Fitting a helical minibinder to a Roadblock/LC7 domain

A surface made largely of loops poses an awkward chemical problem: greasy side chains sit beside exposed backbone and polar groups, and a binder must cover the former without leaving the latter short of hydrogen bonds. The target here, a Roadblock/LC7 domain-containing protein from Comamonadaceae, presented such a surface to a 72-residue minibinder. All structures and outcomes below came from computer prediction, and real binding may differ.

Target sequence: MSELPSTIKHFFPPATSVSGISTVMSPQGGVRAIAQAVIQCVGGLKVGAVGPGVVYATSDIEFHKALRLDREVVGRAWRRQLGELMSVGDAHHAHIMLFVDSNASFYAFTDPDGKLYSLGRFAQAMEALLLGLDYGMPLEADG

Starting binder: MKKVTLRDLREFLREIAKKSPSLAEEVAPFKGYPRQLVKHLKILRGYYRRALGDDELFEKIVEAEEVDEDDV

Folding the sequences together gives this model.
């Protein structure tokens, strides 16, 4: 699970390693440590392109070069069920914001529709976005 | 079952090009991919609705459950 799937590996530079985006994270590290790991592994990369996908559109993805703290408000509606979310990139010409939680799970937020989709771990999230797979049902916001 | 036709989608693409070259560029990759075009418009319907306003054809497209490819 620490490697890019063969279906999407070609979208990334050949030397790209995502093993630093751990499937096991220290509680003391929190979501910030995971977001920093994403930045260290893929920060600043722009991969993929918008087009027809398997189910939805394929997406381009631009990973942030540095921590983004100005998007915390976006995730507040899901704070109780997911904890703090941190933005790690933009997708689909920035109409989608990509977030991570403290368990290294990834989410797509559609702006301005305001829907949040659980995409799974990094590898699954990259497949869903880059290949236009079904994102599933949007998560219900906190009551 | 609500349906949208290939003729509807061609009309939409023609009208969007007159209204907004930037929106036309956003949908251009979906030429020849009618099912993906409909799904693209559905998942980003808030964006397109904001940009297009009250557009009767757009609403028909995003409410459609099926693409009728036999009516060209």
């Amino acid at each position: 699970m620490s490697e890019l799937p063969s279906t999407i590996k070609h979208f990334f530079p050949p030397a790209t390693s995502v093993s630093g985006i751990s499937t096991v994270m220290s509680p003391q590290g929190g979501v910030r440590a995971i977001a920093q790991a994403v930045i260290q592994c893929v920060g600043g990369l722009k991969v993929g392109a918008v087009g027809p996908g398997v189910v939805y559109a394929t997406s381009d993805i631009e990973f942030h070069k540095a921590l983004r703290l100005d998007r915390e408000v976006v995730g507040r509606a899901w704070r109780r069920q997911l904890g703090e979310l941190m933005s790690v990139g933009d997708a689909h010409h920035a109409h989608i914001m990509l977030f991570v939680d403290s368990n290294a799970s990834f989410y797509a937020f559609t702006d301005p529709d305001g829907k949040l989709y659980s995409l799974g771990r990094f590898a699954q999230a990259m497949e869903a976005l880059l290949l236009g797979l079904d994102y599933g049902m949007p998560l219900e916001a906190d009551g | 079952m609500k349906k949208v036709t290939l003729r509807d989608l061609r009309e939409f693409l023609r009208e969007i090009a007159k209204k907004s070259p930037s929106l036309a560029e956003e949908v251009a990759p979906f030429k020849g991919y009618p099912r993906q075009l409909v799904k693209h418009l559905k998942i980003l319907r808030g964006y397109y609705r904001r940009a297009l306003g009250d557009d009767e054809l757009f609403e028909k497209i995003v409410e459609a459950e099926e693409v009728d490819e036999d009516d060209v």

Each design was compared with the template, meaning the best design so far. The starting binder had no reliably modelled position on the target.

The first design changed the binder's Glu26 to Asp in helix 2 and Ile43 to Val in helix 3, neither having established contacts. Shortening both was predicted to be damaging. The placement stayed uncertain, leaving no structural explanation.

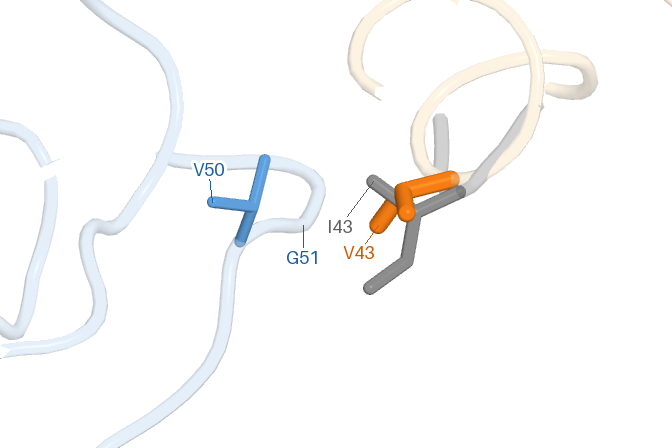
Ile43 to Val near target Val50 and Gly51, with the old binder overlaid on the new pose (old side chain gray, new orange, target blue). Each close-up shows one of several predicted models, with close polar atoms joined by dashes; the text follows the consensus of the predictions, so the two can differ.

Next came Gly46 to Asn, in helix 3, again with no known partner. This was predicted to be damaging, and no dependable pose emerged to show why.

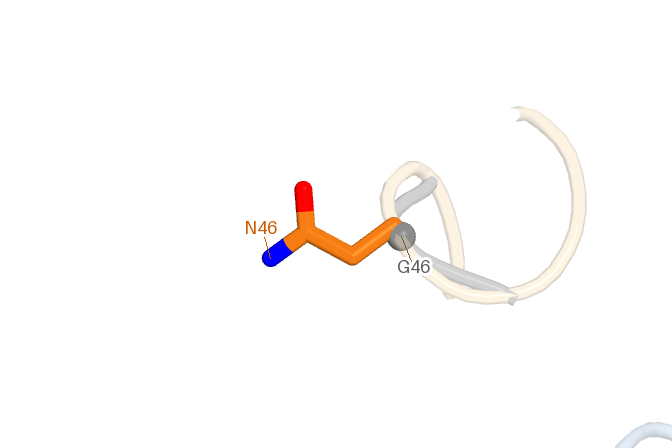
Gly46 to Asn, with the old binder overlaid on the new pose and no target residue near enough to draw.

Phe30 to Gln made a helix 2 residue polar, its contacts likewise unknown. The prediction was again damaging, with the binder still unplaced.

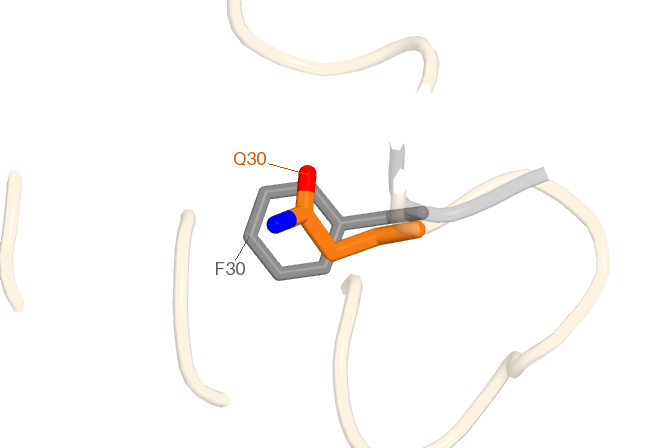
Phe30 to Gln, with the old binder overlaid on the new pose and no target residue within drawing range.

His40 to Asn altered another helix 3 residue without defined contacts. The substitution was predicted to be advantageous and became the template. The binder now had a credible pose, with Asn40 resting against target Ala57 and hydrogen bonding to His92. A compact amide probably fitted there better than a ring.

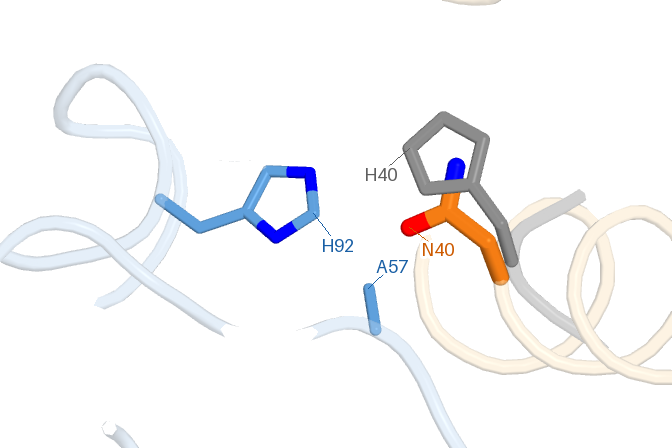
His40 to Asn beside target Ala57 and His92.

Ile43 to Leu reshaped a side chain that lay against the target's Tyr56 and Tyr135. It was predicted to be advantageous and was carried forward. Leu43 kept both tyrosines and reached Thr110 and Tyr117, although Asn40 lost its bond to His92. Branching farther from the backbone likely let leucine fill this aromatic patch better.

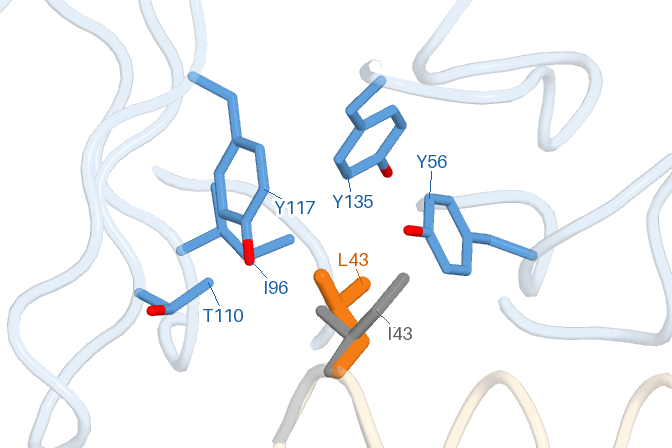
Ile43 to Leu among target Tyr56, Ile96, Thr110, Tyr117 and Tyr135.

The following design paired Phe30 to Leu with Leu44 to Phe, in helix 3. Phe30 had covered target Val50, Gly51, Pro52 and Ala57, while Leu44 met His92, His95 and Thr110. The pair was predicted to be tolerated, with no clear gain, so the template stayed. Phe44 added Ile96 and Asn40 regained its bond to His92, but Leu30 gave up Val50 and Leu43 left Thr110. Gains and losses may have cancelled.

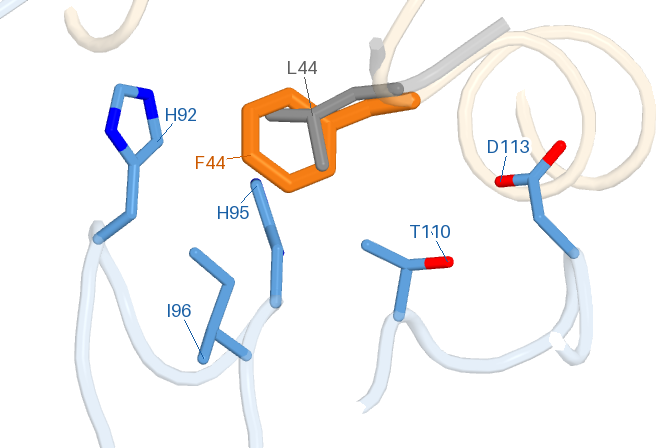
Leu44 to Phe with target His92, His95, Ile96, Thr110 and Asp113.

Phe30 to Leu and Leu44 to Phe were then combined with Pro29 to Leu, in helix 2, where proline only grazed target Val50, Gly51 and Pro52. This design was predicted to be advantageous, and all three entered the template. Leu29 settled against Val50, Leu30 kept Pro52 and Ala57, and Phe44 again reached Ile96. The binder's Gln36 also gained Gly53, Val55 and Tyr56. Only Leu29 separated this design from the previous one, so it apparently made the difference, perhaps by covering Val50 and steadying the helix.

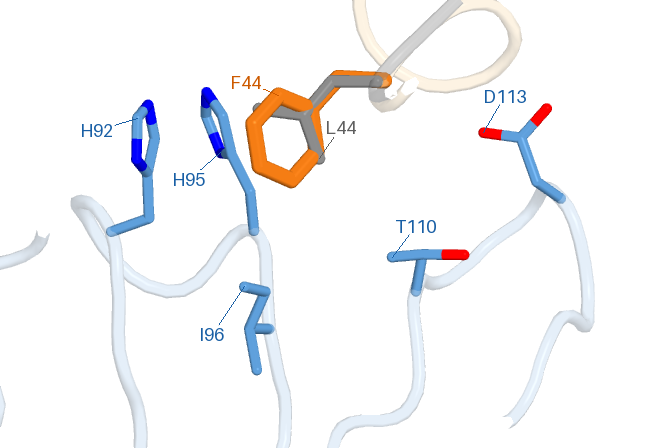
Leu44 to Phe in the triple substitution, with target His92, His95, Ile96, Thr110 and Asp113.

Tyr47 to Pro replaced a helix 3 ring lying against target His95 and Pro112. The change was predicted to be severely damaging, and the binder lost its defined position. Proline probably both removed that packing and distorted the helix.

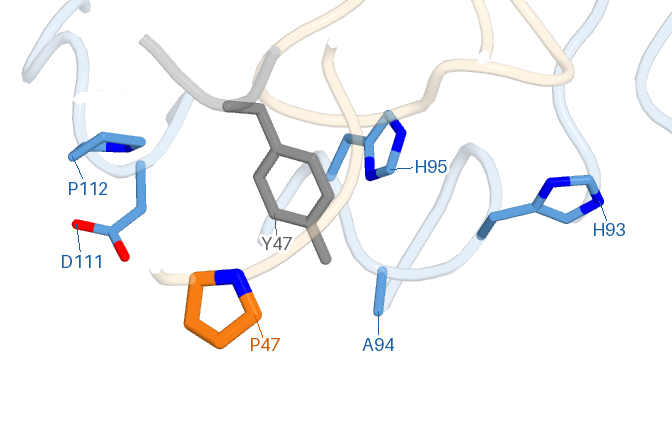
Tyr47 to Pro, overlaid on the template's pose near target His93, Ala94, His95, Asp111 and Pro112.

Another design joined Glu26 to Lys with Leu43 to Ile. Glu26 had hydrogen bonded to target His92 and His95 and touched His93, while Leu43 contacted Tyr56, Tyr117 and Tyr135. Together they were predicted to be very damaging, leaving no trustworthy pose. Isoleucine had supported a pose earlier, which cast suspicion on the charge reversal beside the histidines, though the effects were not separated.

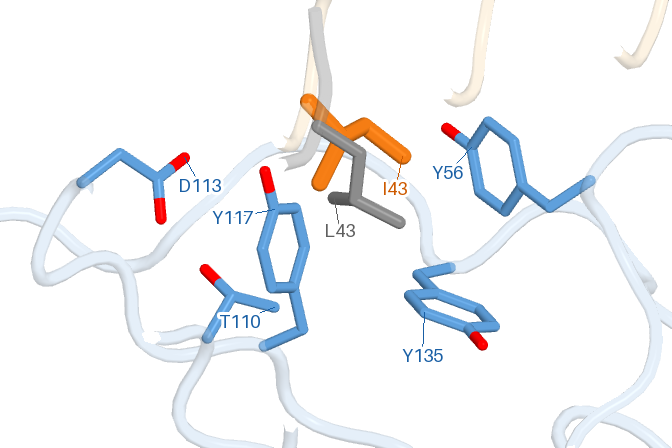
Leu43 to Ile with target Tyr56, Thr110, Asp113, Tyr117 and Tyr135.

Leu13 to Ile, in helix 1, came with Lys39 to Arg, in helix 3. Leu13 had no consistent target contact, and Lys39 leaned on Tyr56. The prediction was advantageous, and both joined the template. Arg39 kept Tyr56, packed against Val55 and hydrogen bonded to its backbone, while Ile13 stayed off the interface. Arginine's broad, hydrogen-donating tip was the plausible cause, but it was never tested alone.

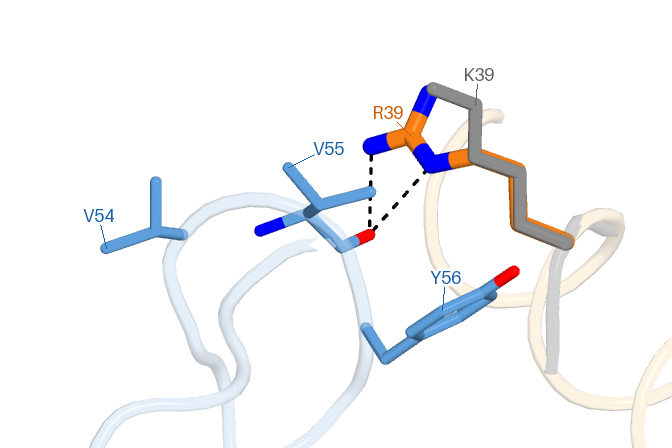
Lys39 to Arg beside target Val54, Val55 and Tyr56.

Glu26 to Phe exchanged an acid that now hydrogen bonded to target His92, His93 and His95. This was predicted to be highly damaging, and the pose became unreliable. A phenyl ring could not replace those bonds, suggesting that the histidines needed a polar partner more than greasy cover.

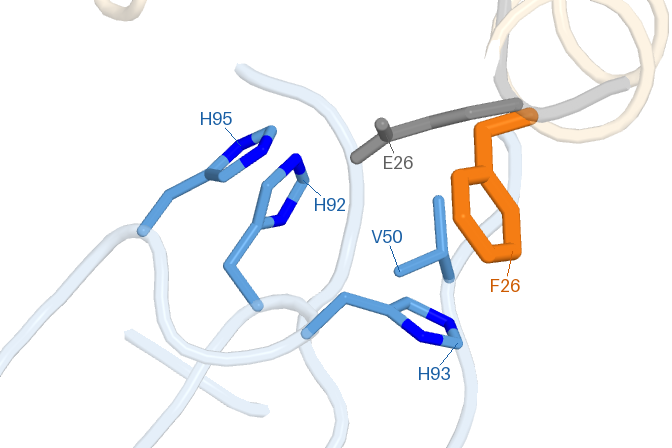
Glu26 to Phe near target Val50, His92, His93 and His95.

Gly46 to Ala added a methyl group where the binder's backbone hydrogen bonded to target Asp113. The addition was predicted to be damaging. Ala46 kept that bond and touched Pro112 and Asp113, but Glu26 lost its bond to His93. Even a methyl may have nudged the binder out of place, despite the extra contact.

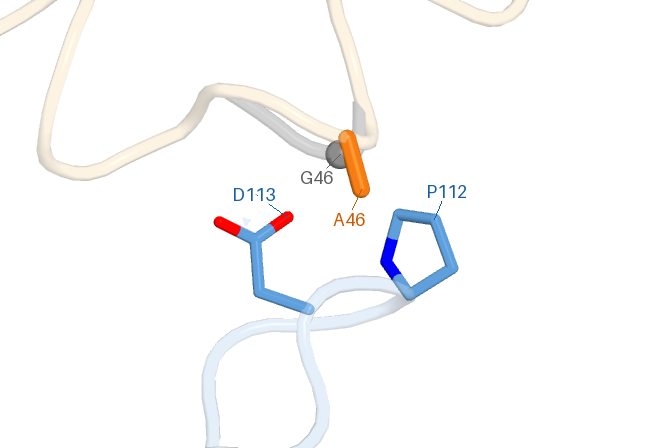
Gly46 to Ala against target Pro112 and Asp113.

Gln36 to Glu charged a helix 3 residue that lay across target Pro52, Gly53, Val55 and Tyr56 and hydrogen bonded to the Gly53 backbone. The predicted effect was severely damaging, with no settled pose. Glutamate has nearly the same shape but lacks the amide's hydrogen donor, so it may have left an unpaired charge against the loop.

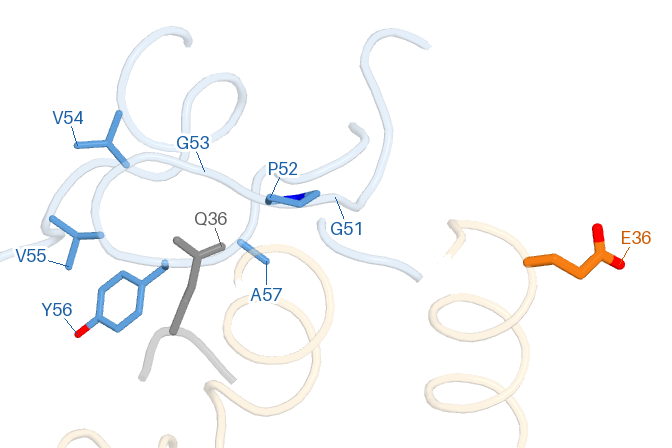
Gln36 to Glu, overlaid on the template's pose along target Gly51 through Ala57.

Tyr33 to Met changed a binder loop residue resting on target Pro52. It was predicted to be tolerated, making little difference, and the template kept tyrosine. Methionine also met Pro52, so nonpolar contact seemed sufficient.

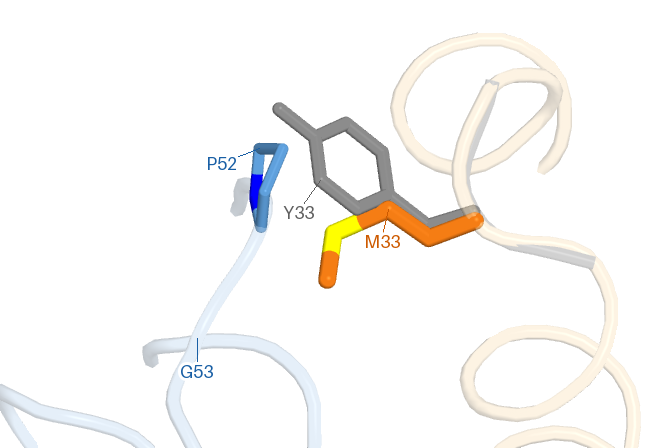
Tyr33 to Met beside target Pro52 and Gly53.

Leu23 to Asp and Glu26 to Pro, in helix 2, were tried with Tyr48 to Phe, in helix 3. Leu23 and Tyr48 only brushed target His95, whereas Glu26 bonded to the histidine cluster. The combination was predicted to be very damaging. Asp23 and Phe48 remained marginal, and Pro26 merely touched His93. The missing hydrogen bonds were a likely cause, though the other substitutions may have contributed.

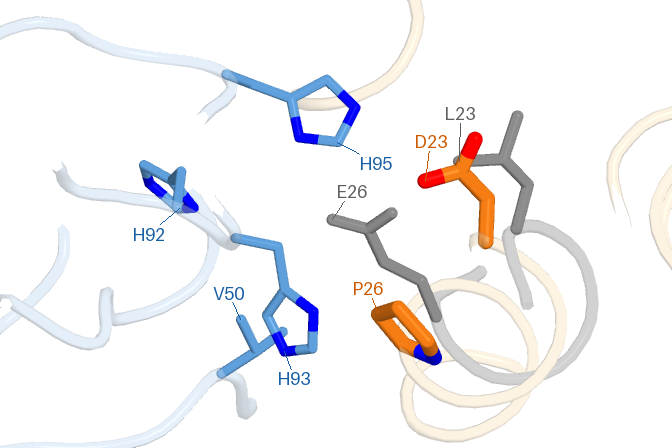
Glu26 to Pro and Leu23 to Asp near target Val50, His92, His93 and His95.

Phe44 to Leu removed the ring contacting target His92, His95, Ile96 and Thr110. The reversal was predicted to be damaging. Leu44 kept the histidines and Ile96 but lost Thr110 to the binder's Leu43, and Glu26 no longer packed against His95. The larger ring seemed to fill this spot better in this template.

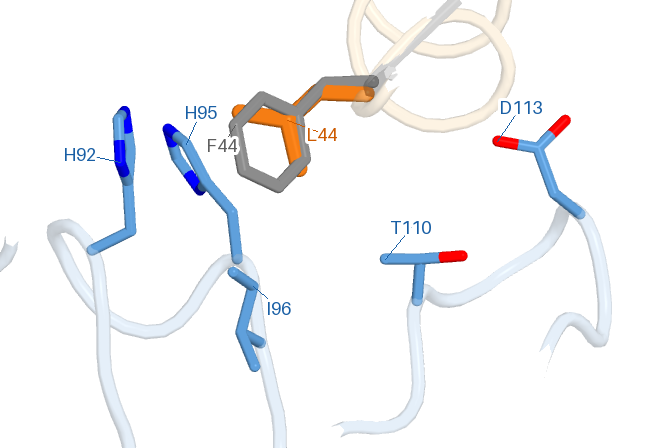
Phe44 to Leu with target His92, His95, Ile96, Thr110 and Asp113.

The best design overall was the one that introduced Ile13 and Arg39, on top of Leu29, Leu30, Asn40, Leu43 and Phe44. It was predicted to be far better than the start, with a confidently modelled interface.

Final binder: MKKVTLRDLREFIREIAKKSPSLAEEVALLKGYPRQLVRNLKLFRGYYRRALGDDELFEKIVEAEEVDEDDV

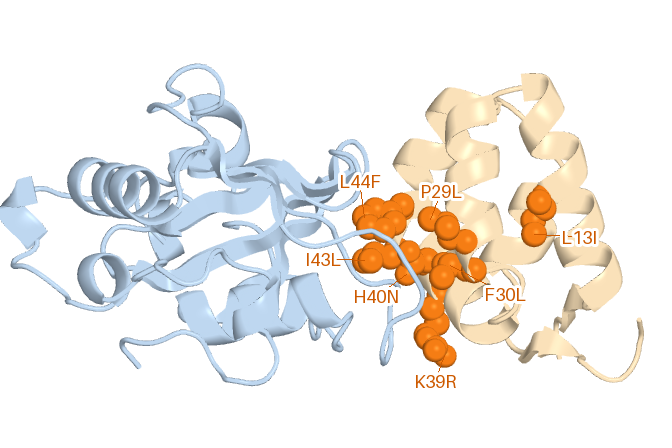
The final complex, with the target pale blue, the binder pale orange and side chains differing from the start as orange spheres.

For this target, the predictions favored a nonpolar core along helix 3: Leu43 against the target's tyrosines, Phe44 over His92, His95, Ile96 and Thr110, and Tyr47 on His95 and Pro112. The binder's Leu29 and Leu30 covered target Val50, Pro52 and Ala57, while position 33 accepted either tyrosine or methionine.

Around that core, they favored closely matched polar partners: Glu26 for the target's histidines, and Gln36, Arg39 and Asn40 for the backbone of Gly53, Val55 and Ala57. The binder's Arg50, never varied, formed a salt bridge with target Asp111. The predictions argued against replacing Glu26, putting an acid at 36, adding a side chain to Gly46, placing proline at 47, or using shorter-reaching side chains at 43 and 44.